# Side-chain replacements in a nanobody against an acylphosphatase

The surface covered by the binder on the acylphosphatase of Thermoanaerobacterium sp. RBIITD comprised a helix bearing arginine and tyrosine side chains and nearby loops presenting valine, arginine and tryptophan. The binder was a 122-residue nanobody (VHH). All structures and outcomes reported here were computed, not measured.

Target sequence: MMCVLAIININGIVKIEKKMCIRKGCIPTMKKMVHLKLTGYVQGVGLRYSVYRMACNLNITGYAKNLYDGSVEIVAEGDEENIKELIYYIKNGLRWAQVDNVEEKWEDYKGEYSNFDIR

Starting nanobody: QVQLQESGGGSVQAGGSLKLSCAASGRISSINAIGWFRQAPGQDREFVATIYSDGGTDYADSVKGRFTISRDNAKNTGYLQMNSLKPEDTAVYYCAANIRVRGSSGPRKIYWGQGTQVTVSS

This is the structural model for those sequences.
Amino acid sequence: MMCVLAIININGIVKIEKKMCIRKGCIPTMKKMVHLKLTGYVQGVGLRYSVYRMACNLNITGYAKNLYDGSVEIVAEGDEENIKELIYYIKNGLRWAQVDNVEEKWEDYKGEYSNFDIR
Amino acid sequence: QVQLQESGGGSVQAGGSLKLSCAASGRISSINAIGWFRQAPGQDREFVATIYSDGGTDYADSVKGRFTISRDNAKNTGYLQMNSLKPEDTAVYYCAANIRVRGSSGPRKIYWGQGTQVTVSS
């Protein structure tokens, strides 16, 4: 059975609830792995910390690491749809970083990480 | 055209307090956000806190409940009140601000200060 995120508004309090999808030919949550390379003004601007916080909220494991060439490497494992939400956040949600490009290499899930690290 | 100047750094004993200031000067039309970052020796610069023009705030988990960010728009100045300081708070503290320059139709830009040292001894 697959859980689906639902947004519930109760008296101005917004809650996000994961609900089991039982009807529409429920598809097991696809676990994936992605390697990302971010270029731009991406180091020393709180990017890795922001990604860490969002990854934790999305149950994504892996790491974010500064590279010598000024870019940031991110490895993310988890639910494919949650990884896509993380990528959307990286492209659109960061306030102090300027992300000029995101290179994505998707792979099969390997289960190599138990948490999300800042390296 | 725009300059950020930090002040208020220094040395204190663990458990003490300091208040940092970040004064923006120059041809400023508006300041969208003011932020504080810090860099300890041998480490990358890390996020500490942000305050937005609407008064909203965000803090790193390591400083929540101990640090308070504020701003005075009339003075184009941000502040970081640091209470219950620990040795691990020792770092150079940098302010940053997202500023629109007066007389410019261009986008807002992020400006950085030169940093101020905070040292917390046990």

Numbering is sequential along each chain and follows no antibody scheme. Initially, the binder's three complementarity-determining regions (CDRs) met target W96, R95 and R53, while its framework reached target G44, V45, R48 and Y49. Every replacement was made in the binder, and each variant was compared with the parent sequence, the best design up to that point.

## 1. G35L/T50L

G35 in CDR1 grazed target W96, while T50 in CDR2 packed against that tryptophan and hydrogen-bonded to it. The predicted consequence of G35L/T50L was a severe impairment of binding. No reliable pose emerged. The leucines may have crowded W96, and neither side chain could supply the threonine's hydrogen bond.

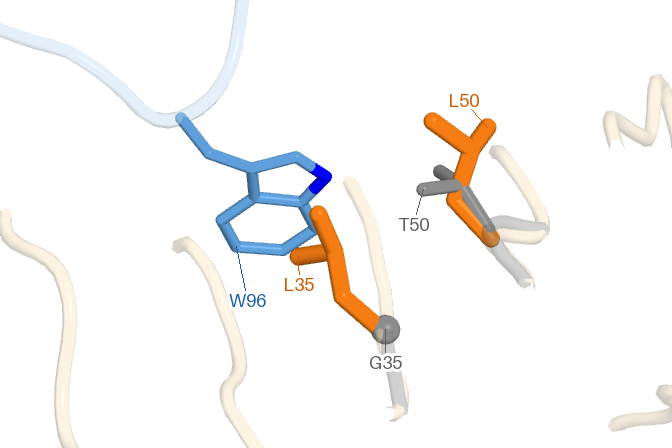
G35L/T50L superimposed on the parent pose near target W96, with old side chains in gray, new ones in orange and target residues in blue. Throughout, dashed lines are the polar contacts of just the one model drawn; the discussion ignores those that don't recur across predictions.

## 2. G35M/Y59F

G35 was replaced again, together with CDR2 residue Y59, which only brushed target Y49 and R53. The model suggested that G35M/Y59F greatly loosened binding. The binder could not be placed with confidence. Y59F removes just a hydroxyl, so the bulk of methionine beside target W96 was the likelier cause.

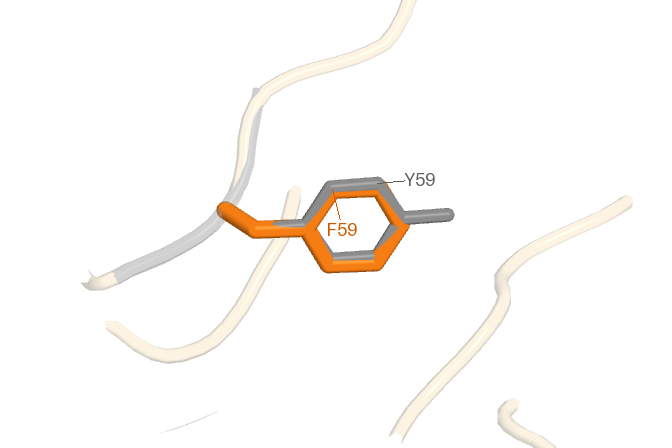
Y59F superimposed on the parent pose, with no target residue near enough to be drawn.

## 3. Y59F/N98K

Y59 lay at the fringe of target Y49 and R53, and N98 in CDR3 made marginal contact with target W96. The computed effect of Y59F/N98K was an improvement, and this variant became the parent sequence. F59 remained peripheral, whereas K98 formed a hydrogen bond to the backbone of target R95. Lysine's longer reach plausibly helped, although the replacements were not separated.

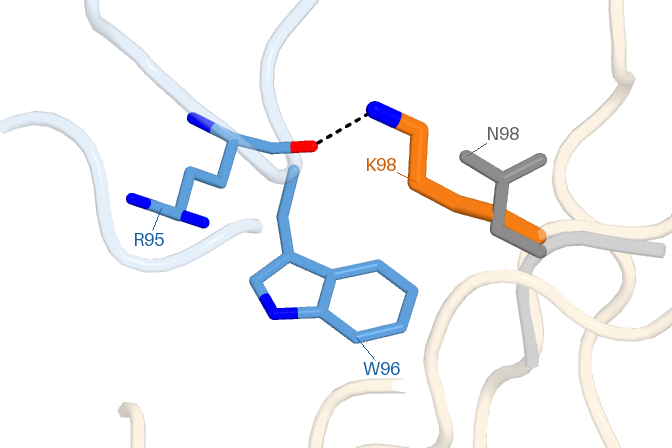
N98K with target R95 and W96.

## 4. G35K/T50S

This variant altered G35, at the edge of target W96, and T50, its hydrogen-bonding and packing partner. With G35K/T50S, binding was predicted to be far weaker than in the parent sequence. No dependable pose was found. Serine keeps a hydroxyl but lacks threonine's methyl group, and lysine may have introduced bulk and charge where there was little room.

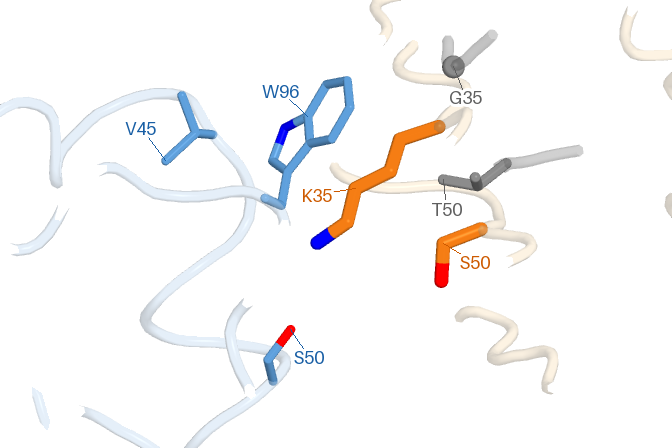
G35K/T50S with the target's V45, S50 and W96.

## 5. Y52R/A96P

Y52 in CDR2 lay against target R95 and hydrogen-bonded to it, and A96 in CDR3 rested on target W96. Y52R/A96P had essentially no net effect on predicted binding and was not kept. Both new residues still packed against the same partners, but R52 brought a like charge close to R95, and binder T50 stopped packing on W96. The contacts did not explain why these apparent costs were tolerated.

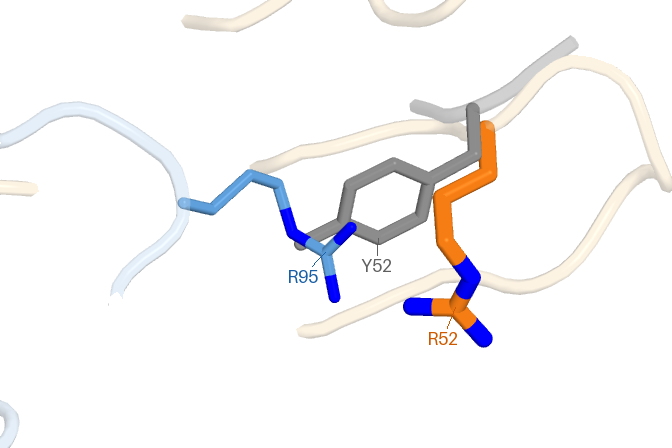
Y52R with target R95.

## 6. I34L/D58G

I34 in CDR1 scarcely contacted target W96, and D58 in CDR2 formed a salt bridge with target R53. Modeling indicated that I34L/D58G loosened binding sharply. The complex had no trustworthy pose. Glycine cannot form the salt bridge and makes the backbone more flexible, so it seemed more suspect than the conservative leucine.

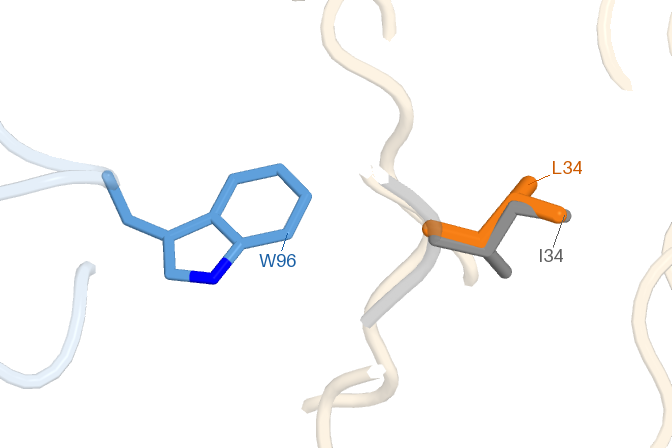
I34L with target W96.

## 7. A33M/I110L

A33 in CDR1 and I110 in CDR3 both packed against target W96. The predicted effect of A33M/I110L was an improvement, and both replacements entered the parent sequence. Each retained the W96 contact, while M33 also reached target R95 and L110 reached target Y41. Broader nonpolar packing around the tryptophan probably accounted for their joint benefit.

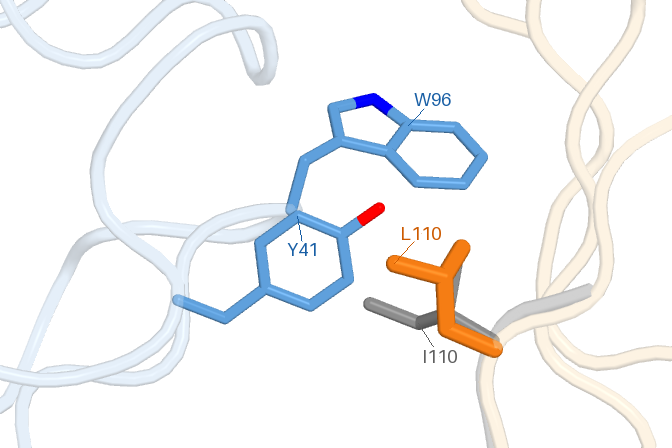
I110L with target Y41 and W96.

## 8. T50N/F59L

T50 held target W96 through packing and a hydrogen bond, while F59 skimmed target Y49 and R53. In the T50N/F59L variant, modeled binding was much weaker than in the parent sequence. N50 kept both interactions with W96 and added a hydrogen bond to target R95, whereas L59 had no persistent contact.

Elsewhere, binder D58 switched its salt bridge from target R53 to R95, and binder A60 lost target Y49. Binder R45 and F47 gained packing on target G44 and W96, respectively. The binder appeared to have shifted away from the helix, at a cost the new contacts did not repay.

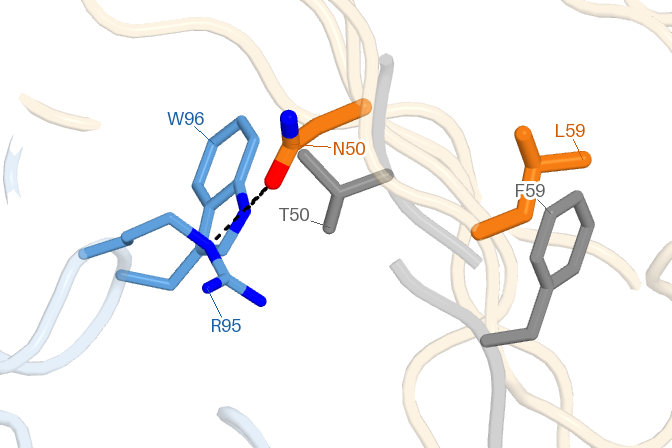
T50N/F59L with target R95 and W96.

## 9. M33V/D58N/R102E/K109Q

M33 covered target R95 and W96, D58 paired with target R53, and CDR3 residues R102 and K109 had no lasting target contact. These replacements were predicted to impair binding severely. No credible pose resulted. Asparagine resembles aspartate but lacks its charge, again implicating the salt bridge, although the shorter valine or the altered CDR3 charge could also have contributed.

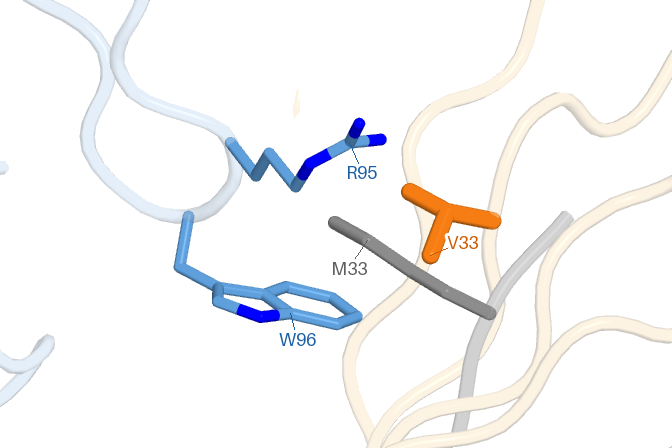
M33V with target R95 and W96.

## 10. G35Q/T50I/Y52V/D58G

G35 bordered target W96 and T50 hydrogen-bonded to it, while Y52 packed on target R95 and D58 paired with target R53. The calculations suggested that this combination greatly loosened binding. The pose was unresolved. A hydroxyl, an aromatic ring and a charge were removed as position 35 grew, so no single cause could be assigned.

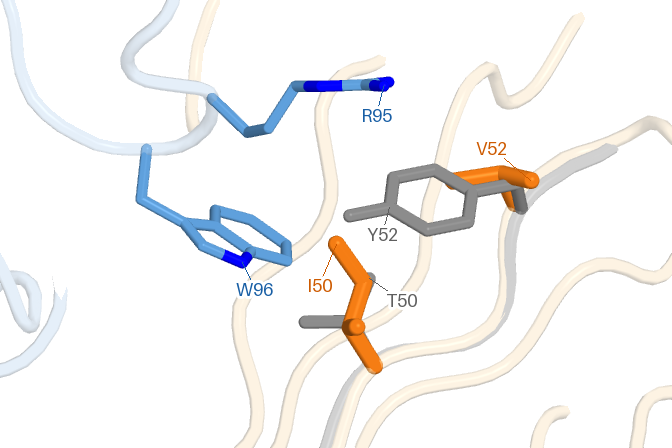
T50I/Y52V superimposed on the parent pose, with target R95 and W96.

## 11. G35P/T50I/F59V/K98T

G35, T50 and K98 all adjoined target W96, with T50 hydrogen-bonded to it and K98 to the target R95 backbone. F59 lightly touched target Y49 and R53. The computed effect was a large reduction in binding, and no pose could be trusted. Isoleucine lacks a hydroxyl, threonine lacks lysine's reach, and proline may have distorted the strand at position 35.

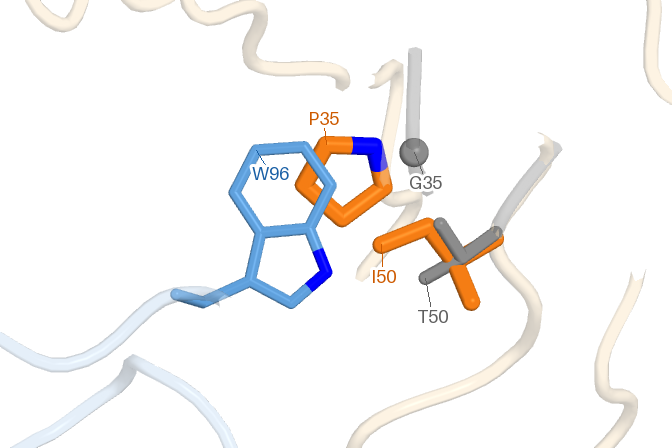
G35P/T50I superimposed on the parent pose, with target W96.

## 12. M33N/F59E

M33 lay across target R95 and W96, and F59 sat at the margin of target Y49 and R53. With M33N/F59E, predicted binding was about as strong as in the parent sequence, which was retained. N33 still packed on W96 and exchanged packing on R95 for a hydrogen bond to its backbone, perhaps an even trade. E59 stayed marginal and formed no salt bridge with R53.

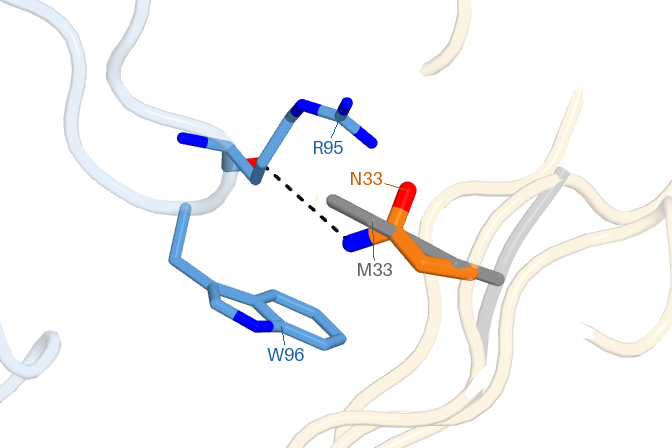
M33N with target R95 and W96.

## 13. G35V/F59A

Both original residues made only glancing contacts, G35 with target W96 and F59 with target Y49 and R53. The predicted result of G35V/F59A was a major impairment. No convincing pose was obtained. Position 59 had accepted both phenylalanine and glutamate, whereas every replacement of G35 had accompanied loss of the pose. The glycine probably left space that W96 required.

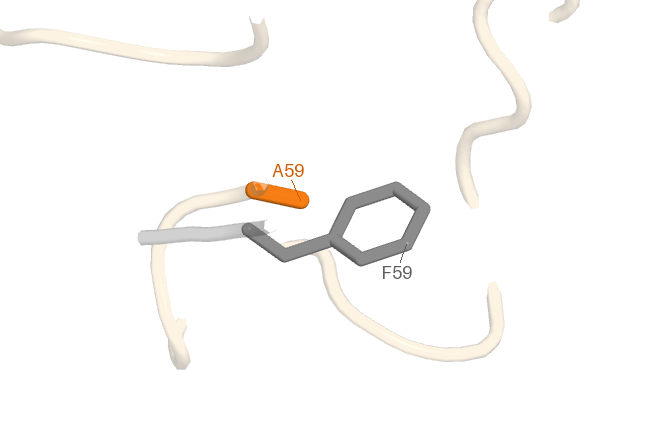
F59A, with no target residue close enough to be drawn.

## 14. I34S/Y52F/V101L/R108P

I34 barely reached target W96, Y52 packed against target R95, and CDR3 residues V101 and R108 made no sustained target contact. The modeled complex suggested that this set tightened binding, and it was carried into the parent sequence. F52 preserved the packing on R95, S34 remained marginal, and L101 and P108 still did not engage the target. The contacts did not explain the gain, which may have reflected loop conformation.

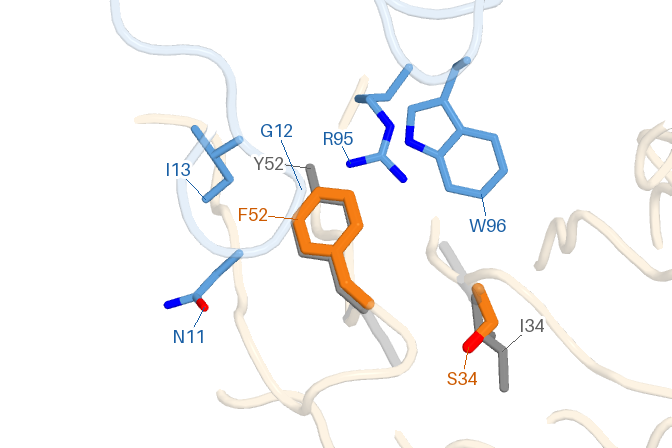
I34S/Y52F with target N11, G12, I13, R95 and W96.

## 15. F52A/A97W

F52 rested against target R95, and A97 in CDR3 just grazed target W96. The expected effect of F52A/A97W was a reduction in binding, so the parent sequence stood. A52 hardly touched R95, W97 added no substantial contact, and binder T50 lost its hydrogen bond to W96. Position 52 may need enough bulk to cover R95, although the added tryptophan could also have disturbed the site.

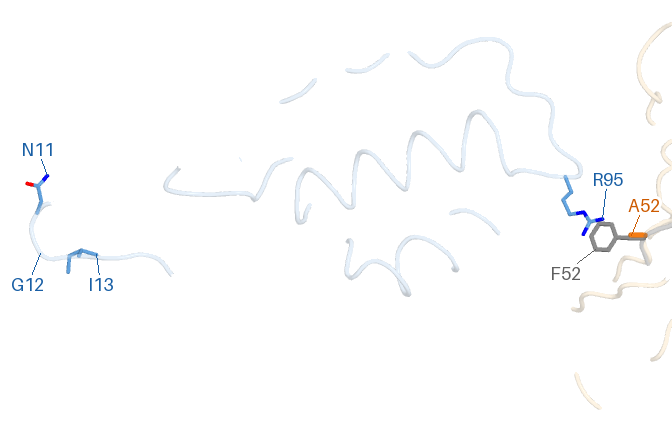
F52A with target N11, G12, I13 and R95.

## 16. F52E/D54Q/T57G/F59L

Within CDR2, F52 packed on target R95, D54 and T57 had no stable target contact, and F59 brushed target Y49 and R53. This variant was predicted to bind more weakly than the parent sequence and was not kept. E52 formed a salt bridge with R95, which binder T50 now packed against and G57 grazed. L59 only skimmed R53, and Q54 made no lasting contact. Charge pairing apparently did not compensate for the lost ring or the accompanying changes.

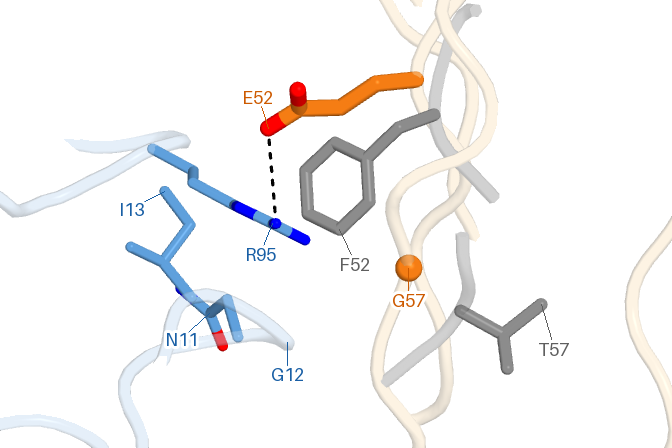
F52E/T57G with target N11, G12, I13 and R95.

## Final design and target preferences

Variant 14 was the best overall, carrying A33M/I34S/Y52F/Y59F/N98K/V101L/R108P/I110L. It was predicted to bind far better than the starting nanobody, with a confidently modeled interface.

Final sequence: QVQLQESGGGSVQAGGSLKLSCAASGRISSINMSGWFRQAPGQDREFVATIFSDGGTDFADSVKGRFTISRDNAKNTGYLQMNSLKPEDTAVYYCAAKIRLRGSSGPPKLYWGQGTQVTVSS

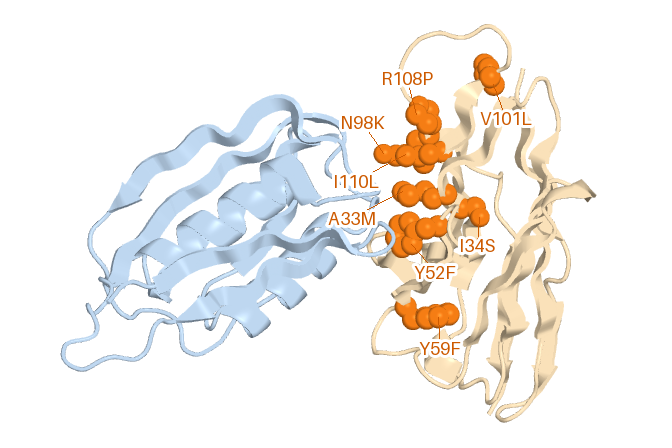
The final complex, with the target in pale blue, the binder in pale orange and side chains that differ from the start as orange spheres.

Because replacements were always combined, individual preferences remain inferences. The predictions favored enclosing target W96 with binder M33, T50, A96, K98 and L110, with the threonine supplying a hydrogen bond and the leucine extending to target Y41. At target R95, they favored a large packing side chain at binder position 52, preferably phenylalanine, and a long donor such as K98 to reach the backbone. Position 33 accepted methionine or asparagine.

On the helix, the predictions favored an acidic binder residue 58 opposite target R53. The unvaried framework completed the interface: binder D44 paired with target R48, F47, A60 and D61 engaged target Y49, F37 packed on target V45 and W96, R45 hydrogen-bonded to the target G44 backbone, and W112 to target Y41.

The predictions argued against replacing binder G35, T50 or D58, since every variant that did so fared far worse, and against alanine, valine or glutamate at position 52. Added polar contacts with target R95 did not guarantee better predicted binding, particularly when packing or the salt bridge to target R53 was lost.